# Side-chain replacements in a minibinder against a Roseateles SCP domain protein

The starting design is a 75-residue minibinder that meets its target, an SCP domain-containing protein from unclassified Roseateles, through its second and third helices, a loop and a short strand. No experiments lie behind this account: the structures and the effects on binding are all computed predictions.

Target sequence: MRRTTFLQLLRAGLLAGLATAATAQEAPRQPPGCDPDVEQALALANALRQEARHCGARAFEAARPLRWSGALQTSARRFAAELAARGELSHQGLSSPTLRERVRDTGYVLRAVGENLAAGPLGLDEAFSLWTASEEHCANLMRADFEELGLACVSASGRYERFWVLHLAAPARRF

Starting design: DEEEIEELEEMLERAMEKGEEPSAALLLAIFEASKNSTKPRVQRLRAEAKRLLSNYIEGSRVLFDDDDEEEEEEE

Predicted complex (target, then binder):
Amino acid sequence: MRRTTFLQLLRAGLLAGLATAATAQEAPRQPPGCDPDVEQALALANALRQEARHCGARAFEAARPLRWSGALQTSARRFAAELAARGELSHQGLSSPTLRERVRDTGYVLRAVGENLAAGPLGLDEAFSLWTASEEHCANLMRADFEELGLACVSASGRYERFWVLHLAAPARRF
Amino acid sequence: DEEEIEELEEMLERAMEKGEEPSAALLLAIFEASKNSTKPRVQRLRAEAKRLLSNYIEGSRVLFDDDDEEEEEEE
């Protein structure tokens, strides 16, 4: 049979099928996290808070510096990973539907909690600039009752490429 | 700065003509450069940049526990 092209088409079809199976077996690697340096994230948040400022039309006084919380970083990272997998920016979760539940799942005993979300910023400075440019996100950053933060970034393929989750909270008082 | 605003506006127009989504960095630059202008054309550009920036964020969320007697549903 002189038609190596026919056999190559059959092998290309089989290889396409195997490539499809190999693609399914070679599930996409989890992209490396894009989490910023903790000290840089703290410095940016606290630089905003150390002076009085306007968030849109709303005036805020200087607020106390925030501390980093590993629990809030964990809740932020879990949700950023979920949003990245969905390719969707939403406060509604699938595995932990509400902000309260997401934070409580870490064992954090909260008195107050806030959530800022962004998708698309390629770096920490851009994410904070985006939140500062929005009145309601800027207001969360400036709230005096927050004492701690955690922040995470997860890379994804697709439109947004990076998902950012900021959790701000006050722990419950000890009696 | 009017010259900076004009250049940024041209960059936005090029992205839109190519069917590309303008970057958050470009939109933020427009938003900051336009903040002090009273010119109607610049104010329209600023409003468009802000509208497009909404594609990169979702409304913020805040909530409180009941043990402080302060209860707010959303701000």

The binder's helices lie against the target helix that carries L130 and A133. The binder loop from I57 to S60 passes target H91 and H137, and the strand from R61 to D65 pairs with the target's backbone at E115, V113 and R111. Each mutant makes one replacement in the binder and is compared with the incumbent, the best design up to that point.

## G59T

Binder G59, a loop residue whose backbone hydrogen bonds to target H91, becomes threonine. The replacement is predicted to be damaging, and the starting design remains the incumbent. T59 keeps the bond to H91, but neighbouring binder S60 loses its backbone hydrogen bond to target E136. A branched side chain may distort a turn that glycine makes easily.

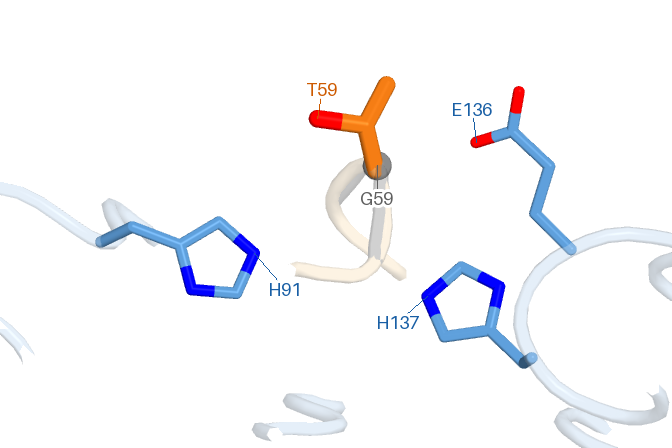
G59T beside target H91, E136 and H137, with the old side chain in gray, the new one in orange and target residues in blue. Dashes in these pictures mark polar contacts in a single prediction; only those that persist from model to model count as bonds in the text.

## I57M

At the start of the same loop, binder I57 rests against target L130 and H137. Methionine here is predicted to be advantageous, and this mutant becomes the incumbent. M57 retains those contacts and also reaches target W131 and S134. Its longer, unbranched chain probably follows the surface of the target helix better than isoleucine can.

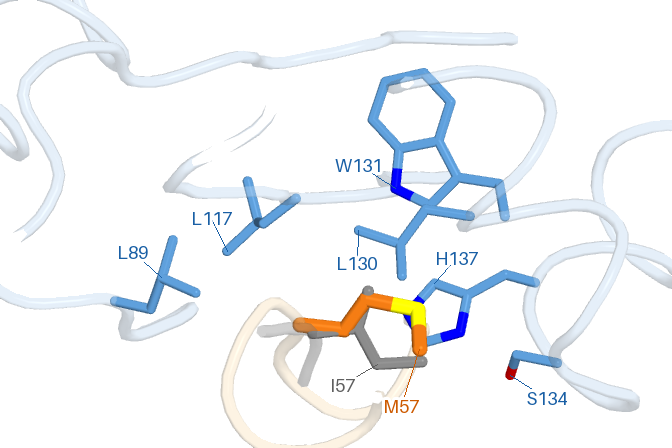
I57M with target L89, L117, L130, W131, S134 and H137, the old binder laid onto the new pose.

## R61S

Serine replaces binder R61, a strand residue that lies against target H91 and L99 and hydrogen bonds through its backbone to target E115 and N140. The change is predicted to be damaging, so arginine stays. S61 preserves the backbone bonds and the H91 contact but loses L99, while binder E58 picks up target L117. The shorter side chain may cover too little of the target, although the lost L99 contact need not be the cause.

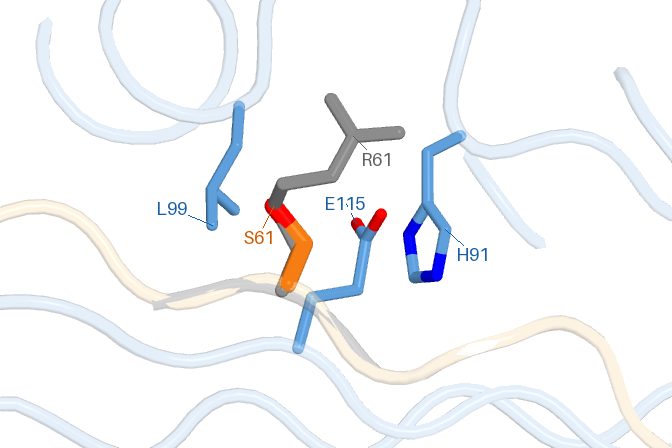
R61S shown with target H91, L99 and E115.

## F31Y

In the second helix, binder F31 touches target A133. Replacing it with tyrosine is predicted to be tolerated, with no real gain, and the incumbent is unchanged. Y31 still meets A133, and the backbone of binder A25 gains a hydrogen bond to target E126. The shared aromatic ring seems to do the work, as the added hydroxyl finds no partner on the target.

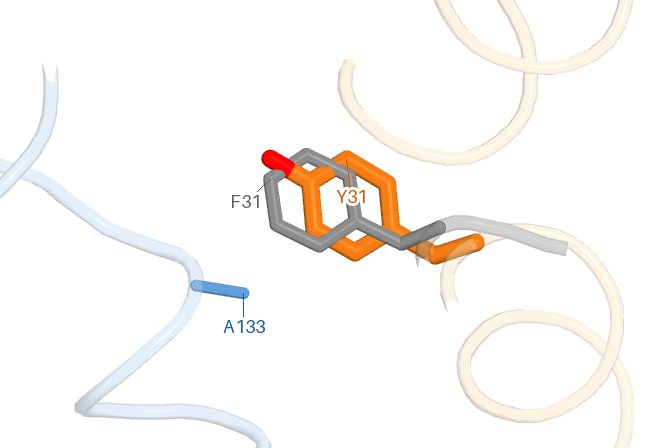
F31Y next to target A133.

## E73A

Binder E73, in the acidic tail, has no lasting contact with the target and is changed to alanine. The predicted effect is neutral, and the replacement is not kept. A73 settles against target E136, while binder R61 loses its contact with target L99. These shifts either matter little or cancel out.

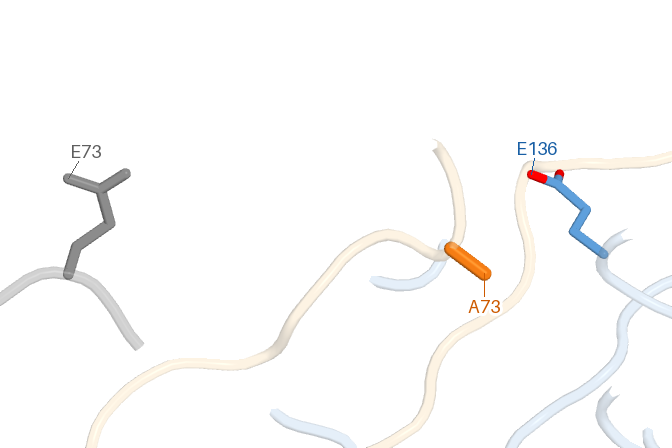
E73A near target E136, with the old binder superimposed on the new pose.

## S60A

This mutant removes the hydroxyl of binder S60, a loop residue that sits against target E136 and H137 and hydrogen bonds to E136 through both backbone and side chain. It is predicted to be advantageous, and S60A joins I57M in the incumbent.

A60 gives up the side-chain bond but keeps the backbone bond and the packing. A partly buried hydroxyl must shed water, and serine's bond may not repay that cost. Binder R61 also loses target L99 here, which suggests that this contact alone does not explain the R61S result.

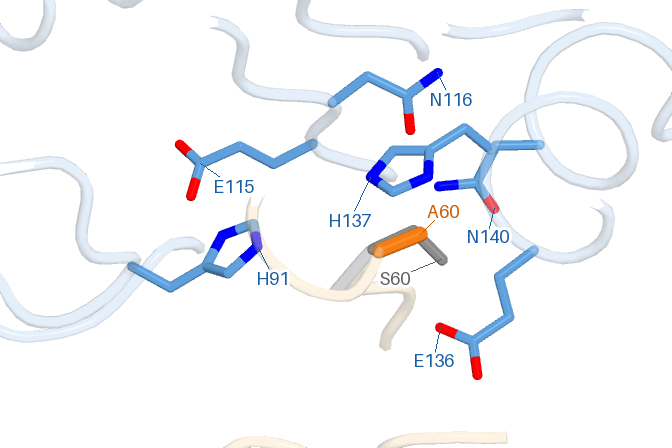
S60A among target H91, E115, N116, E136, H137 and N140.

## A25S

Binder A25, in the second helix, only grazes target E126. Serine in its place is predicted to be tolerated but brings no advantage, so alanine is retained. S25 does form a hydrogen bond to E126. That bond probably replaces similar ones with water, leaving little net benefit.

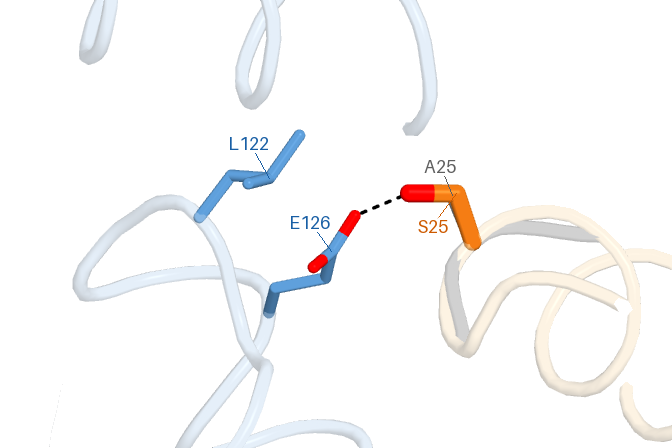
A25S with target L122 and E126.

## N55P

Proline replaces binder N55 in the third helix, where the backbone hydrogen bonds to target Y160. This is predicted to be severely damaging, and the incumbent stands. P55 loses the bond and only brushes target L89 and Y160, while binder M57 loses target W131. Proline lacks an amide hydrogen and restricts the backbone, so it probably deforms the helix and displaces the loop that follows.

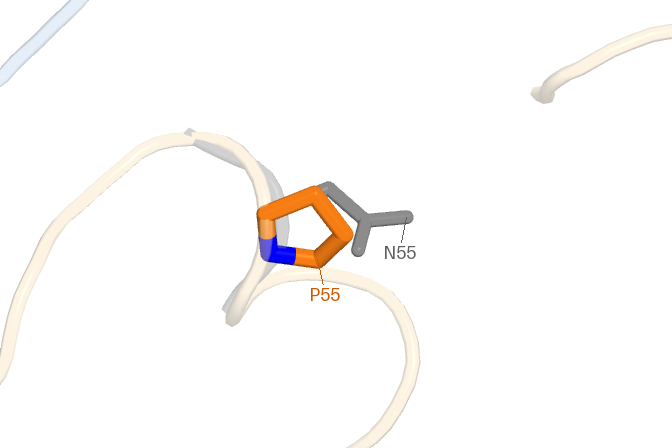
N55P in close-up, with no target residue near enough to be drawn.

## A60L

Binder A60, nestled against target E136 and H137 with a backbone hydrogen bond to E136, is enlarged to leucine. The mutant is predicted to be strongly damaging and is set aside. It cannot be placed reliably on the target, so its contacts are unknown. Since serine and alanine both fit, the likeliest explanation is that leucine is too large for the site.

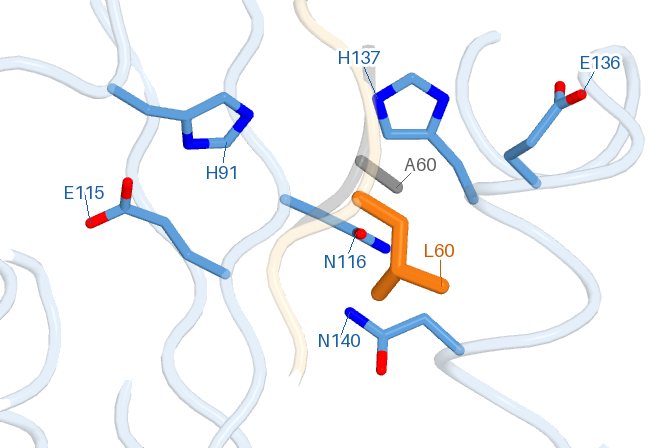
A60L shown with target H91, E115, N116, E136, H137 and N140.

## A24L

Binder A24, in the second helix and at the edge of contact with target E126, is enlarged to leucine. The replacement is predicted to be advantageous and is carried forward with I57M and S60A. L24 lies against target P121 and E126. It appears to span a gap that alanine leaves open, bringing nonpolar surface to the proline ring and the carbon portion of the glutamate.

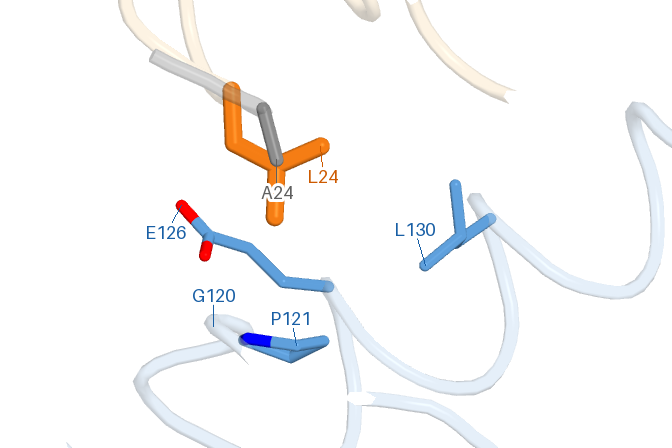
A24L beside target G120, P121, E126 and L130.

## F64R

On the strand, binder F64 contacts target A112 and R143, and its backbone hydrogen bonds to target R100. Arginine is predicted to be tolerated, though it does not displace the incumbent. R64 exchanges those contacts for a salt bridge with target D145, while coming close to the positive charges of target R111 and R143. The new attraction plausibly offsets the repulsion and lost packing.

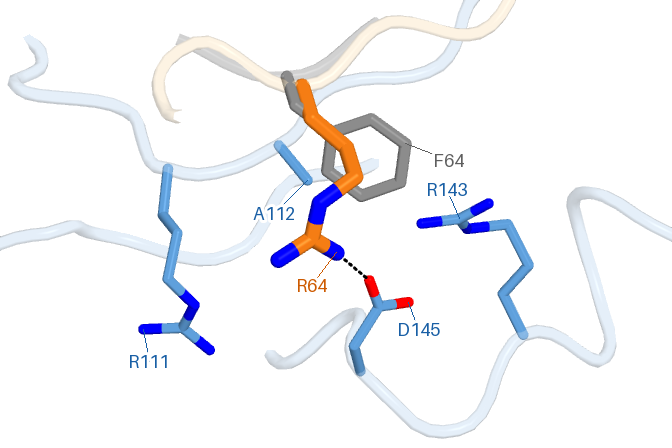
F64R among target R111, A112, R143 and D145.

## L63A

Alanine replaces binder L63, which touches target L99, R100 and V113 and pairs with the backbone of V113. Predicted binding is essentially unchanged, and leucine stays. A63 keeps the backbone pairing and the L99 contact but loses the other packing, and binder V62 loses target R143. This position seems to depend more on its backbone than on side-chain bulk.

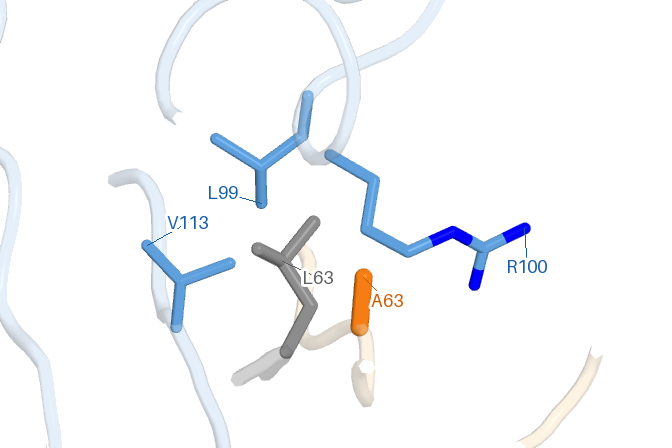
L63A with target L99, R100 and V113.

## E58K

In the incumbent's loop, binder E58 leans on target H91 and makes a backbone hydrogen bond to target H137. Reversing its charge with lysine is predicted to be tolerated, without a gain that would carry it forward. K58 retains those interactions and adds contact with target L89. The sign of the charge appears to matter little for a flexible, polar side chain here.

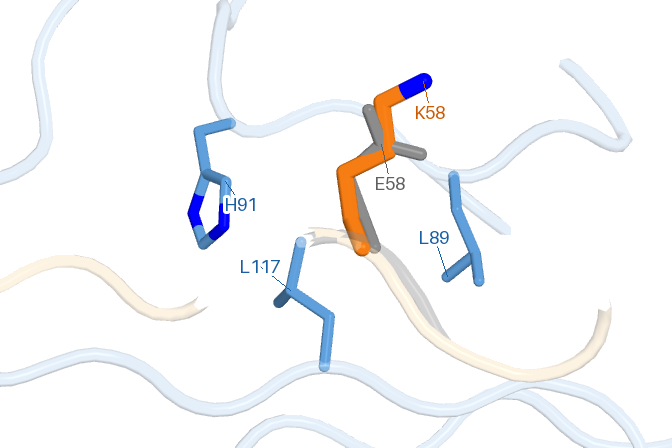
E58K near target L89, H91 and L117, with the old binder overlaid on the new pose.

## L24D

Binder L24, which meets target P121 and E126 from the second helix, becomes aspartate. The change is predicted to be highly damaging, and leucine is retained. No dependable bound arrangement emerges, so the reason must be inferred. Aspartate removes leucine's nonpolar surface and would put a negative charge beside E126, a penalty that alanine does not incur.

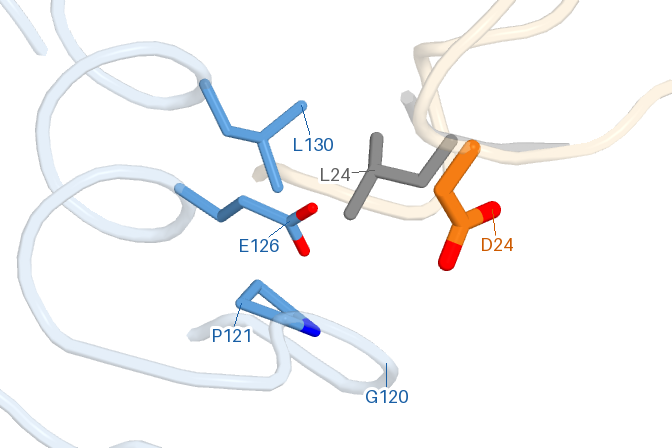
L24D with target G120, P121, E126 and L130, the mutant laid onto the earlier design's pose.

## Y56T

In the third helix, binder Y56 rests on target L130 and shares a backbone hydrogen bond with target A119. Threonine here is predicted to be very damaging, so tyrosine stays. T56 keeps the backbone bond but no longer reaches L130, and binder L28 shifts from target E126 to L130. That rearrangement apparently cannot make up for the missing ring, and threonine's poor fit in helices may add to the cost.

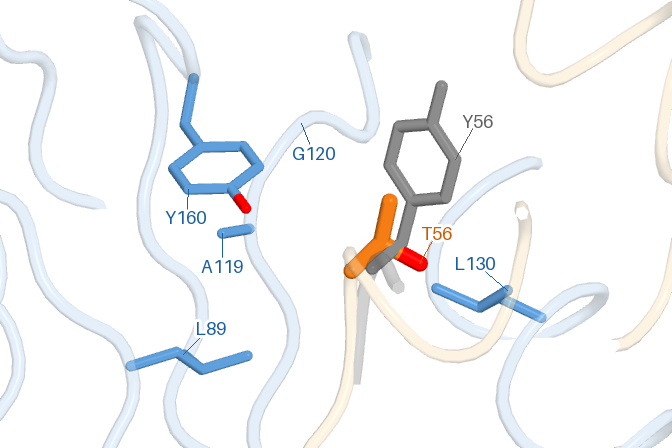
Y56T among target L89, A119, G120, L130 and Y160.

## D67Q

Glutamine replaces binder D67, a tail residue in marginal contact with target R104. The mutant is predicted to be tolerated, leaving the incumbent in place. Q67 makes no persistent contact with the target, which suggests that the original charge contributes little.

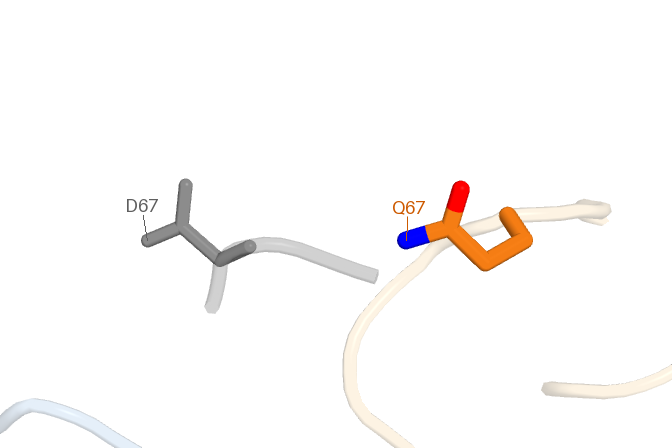
D67Q with the old binder laid onto the new pose and no target residue close enough to show.

## E58F

Binder E58, with its contact to target H91 and backbone hydrogen bond to target H137, becomes phenylalanine. This replacement is predicted to be damaging and is not adopted. F58 keeps those interactions and adds target L89 and S90, so the contacts do not explain the loss. Given that lysine is tolerated, a rigid nonpolar ring may suit this loop less well than a flexible, polar chain.

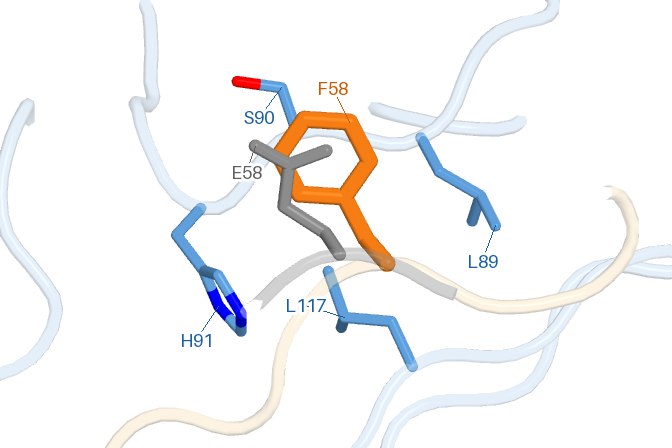
E58F beside target L89, S90, H91 and L117.

## The final design

The best design overall carries A24L, I57M and S60A. It is predicted to bind far better than the starting design, and its interface is modelled with confidence.

Final sequence: DEEEIEELEEMLERAMEKGEEPSLALLLAIFEASKNSTKPRVQRLRAEAKRLLSNYMEGARVLFDDDDEEEEEEE

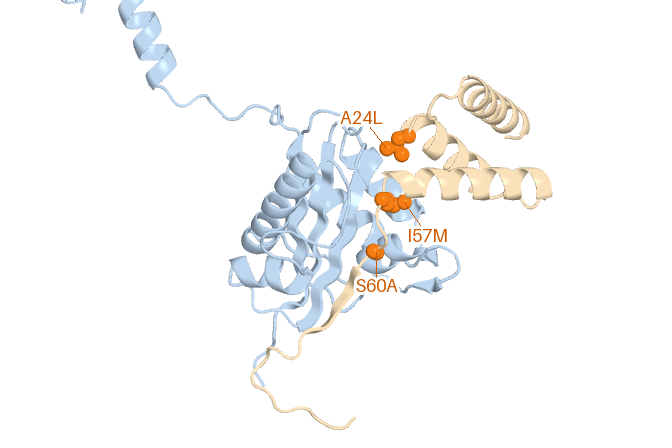
The whole final complex, with the target in pale blue, the binder in pale orange and the side chains changed by A24L, I57M and S60A as orange spheres.

## What this target wants from a binder

The predictions favor well-fitted nonpolar side chains along the target surface from P121 to H137. On the binder, that means leucine at 24 for target P121 and E126, tyrosine at 56 for target L130, and methionine at 57 to reach target W131 and S134. In the rest of the binder loop, they favor a flexible polar residue at 58, glycine at 59 and a small side chain at 60, with alanine preferred to serine.

The binder strand appears to rely on backbone pairing, with arginine favored over serine at 61. Binder D65 forms modelled salt bridges with target R100 and R104, as binder E21 does with target R159, although no mutant tests them. Binder positions 25, 31, 63, 64, 67 and 73 accept the replacements tried without benefit.

The predictions argue most strongly against negative charge at binder position 24, proline at 55, loss of the ring at 56 and bulk at 60. An added hydrogen bond, salt bridge or contact does not by itself improve predicted binding; the side chain must also suit the size, shape and charge of its site.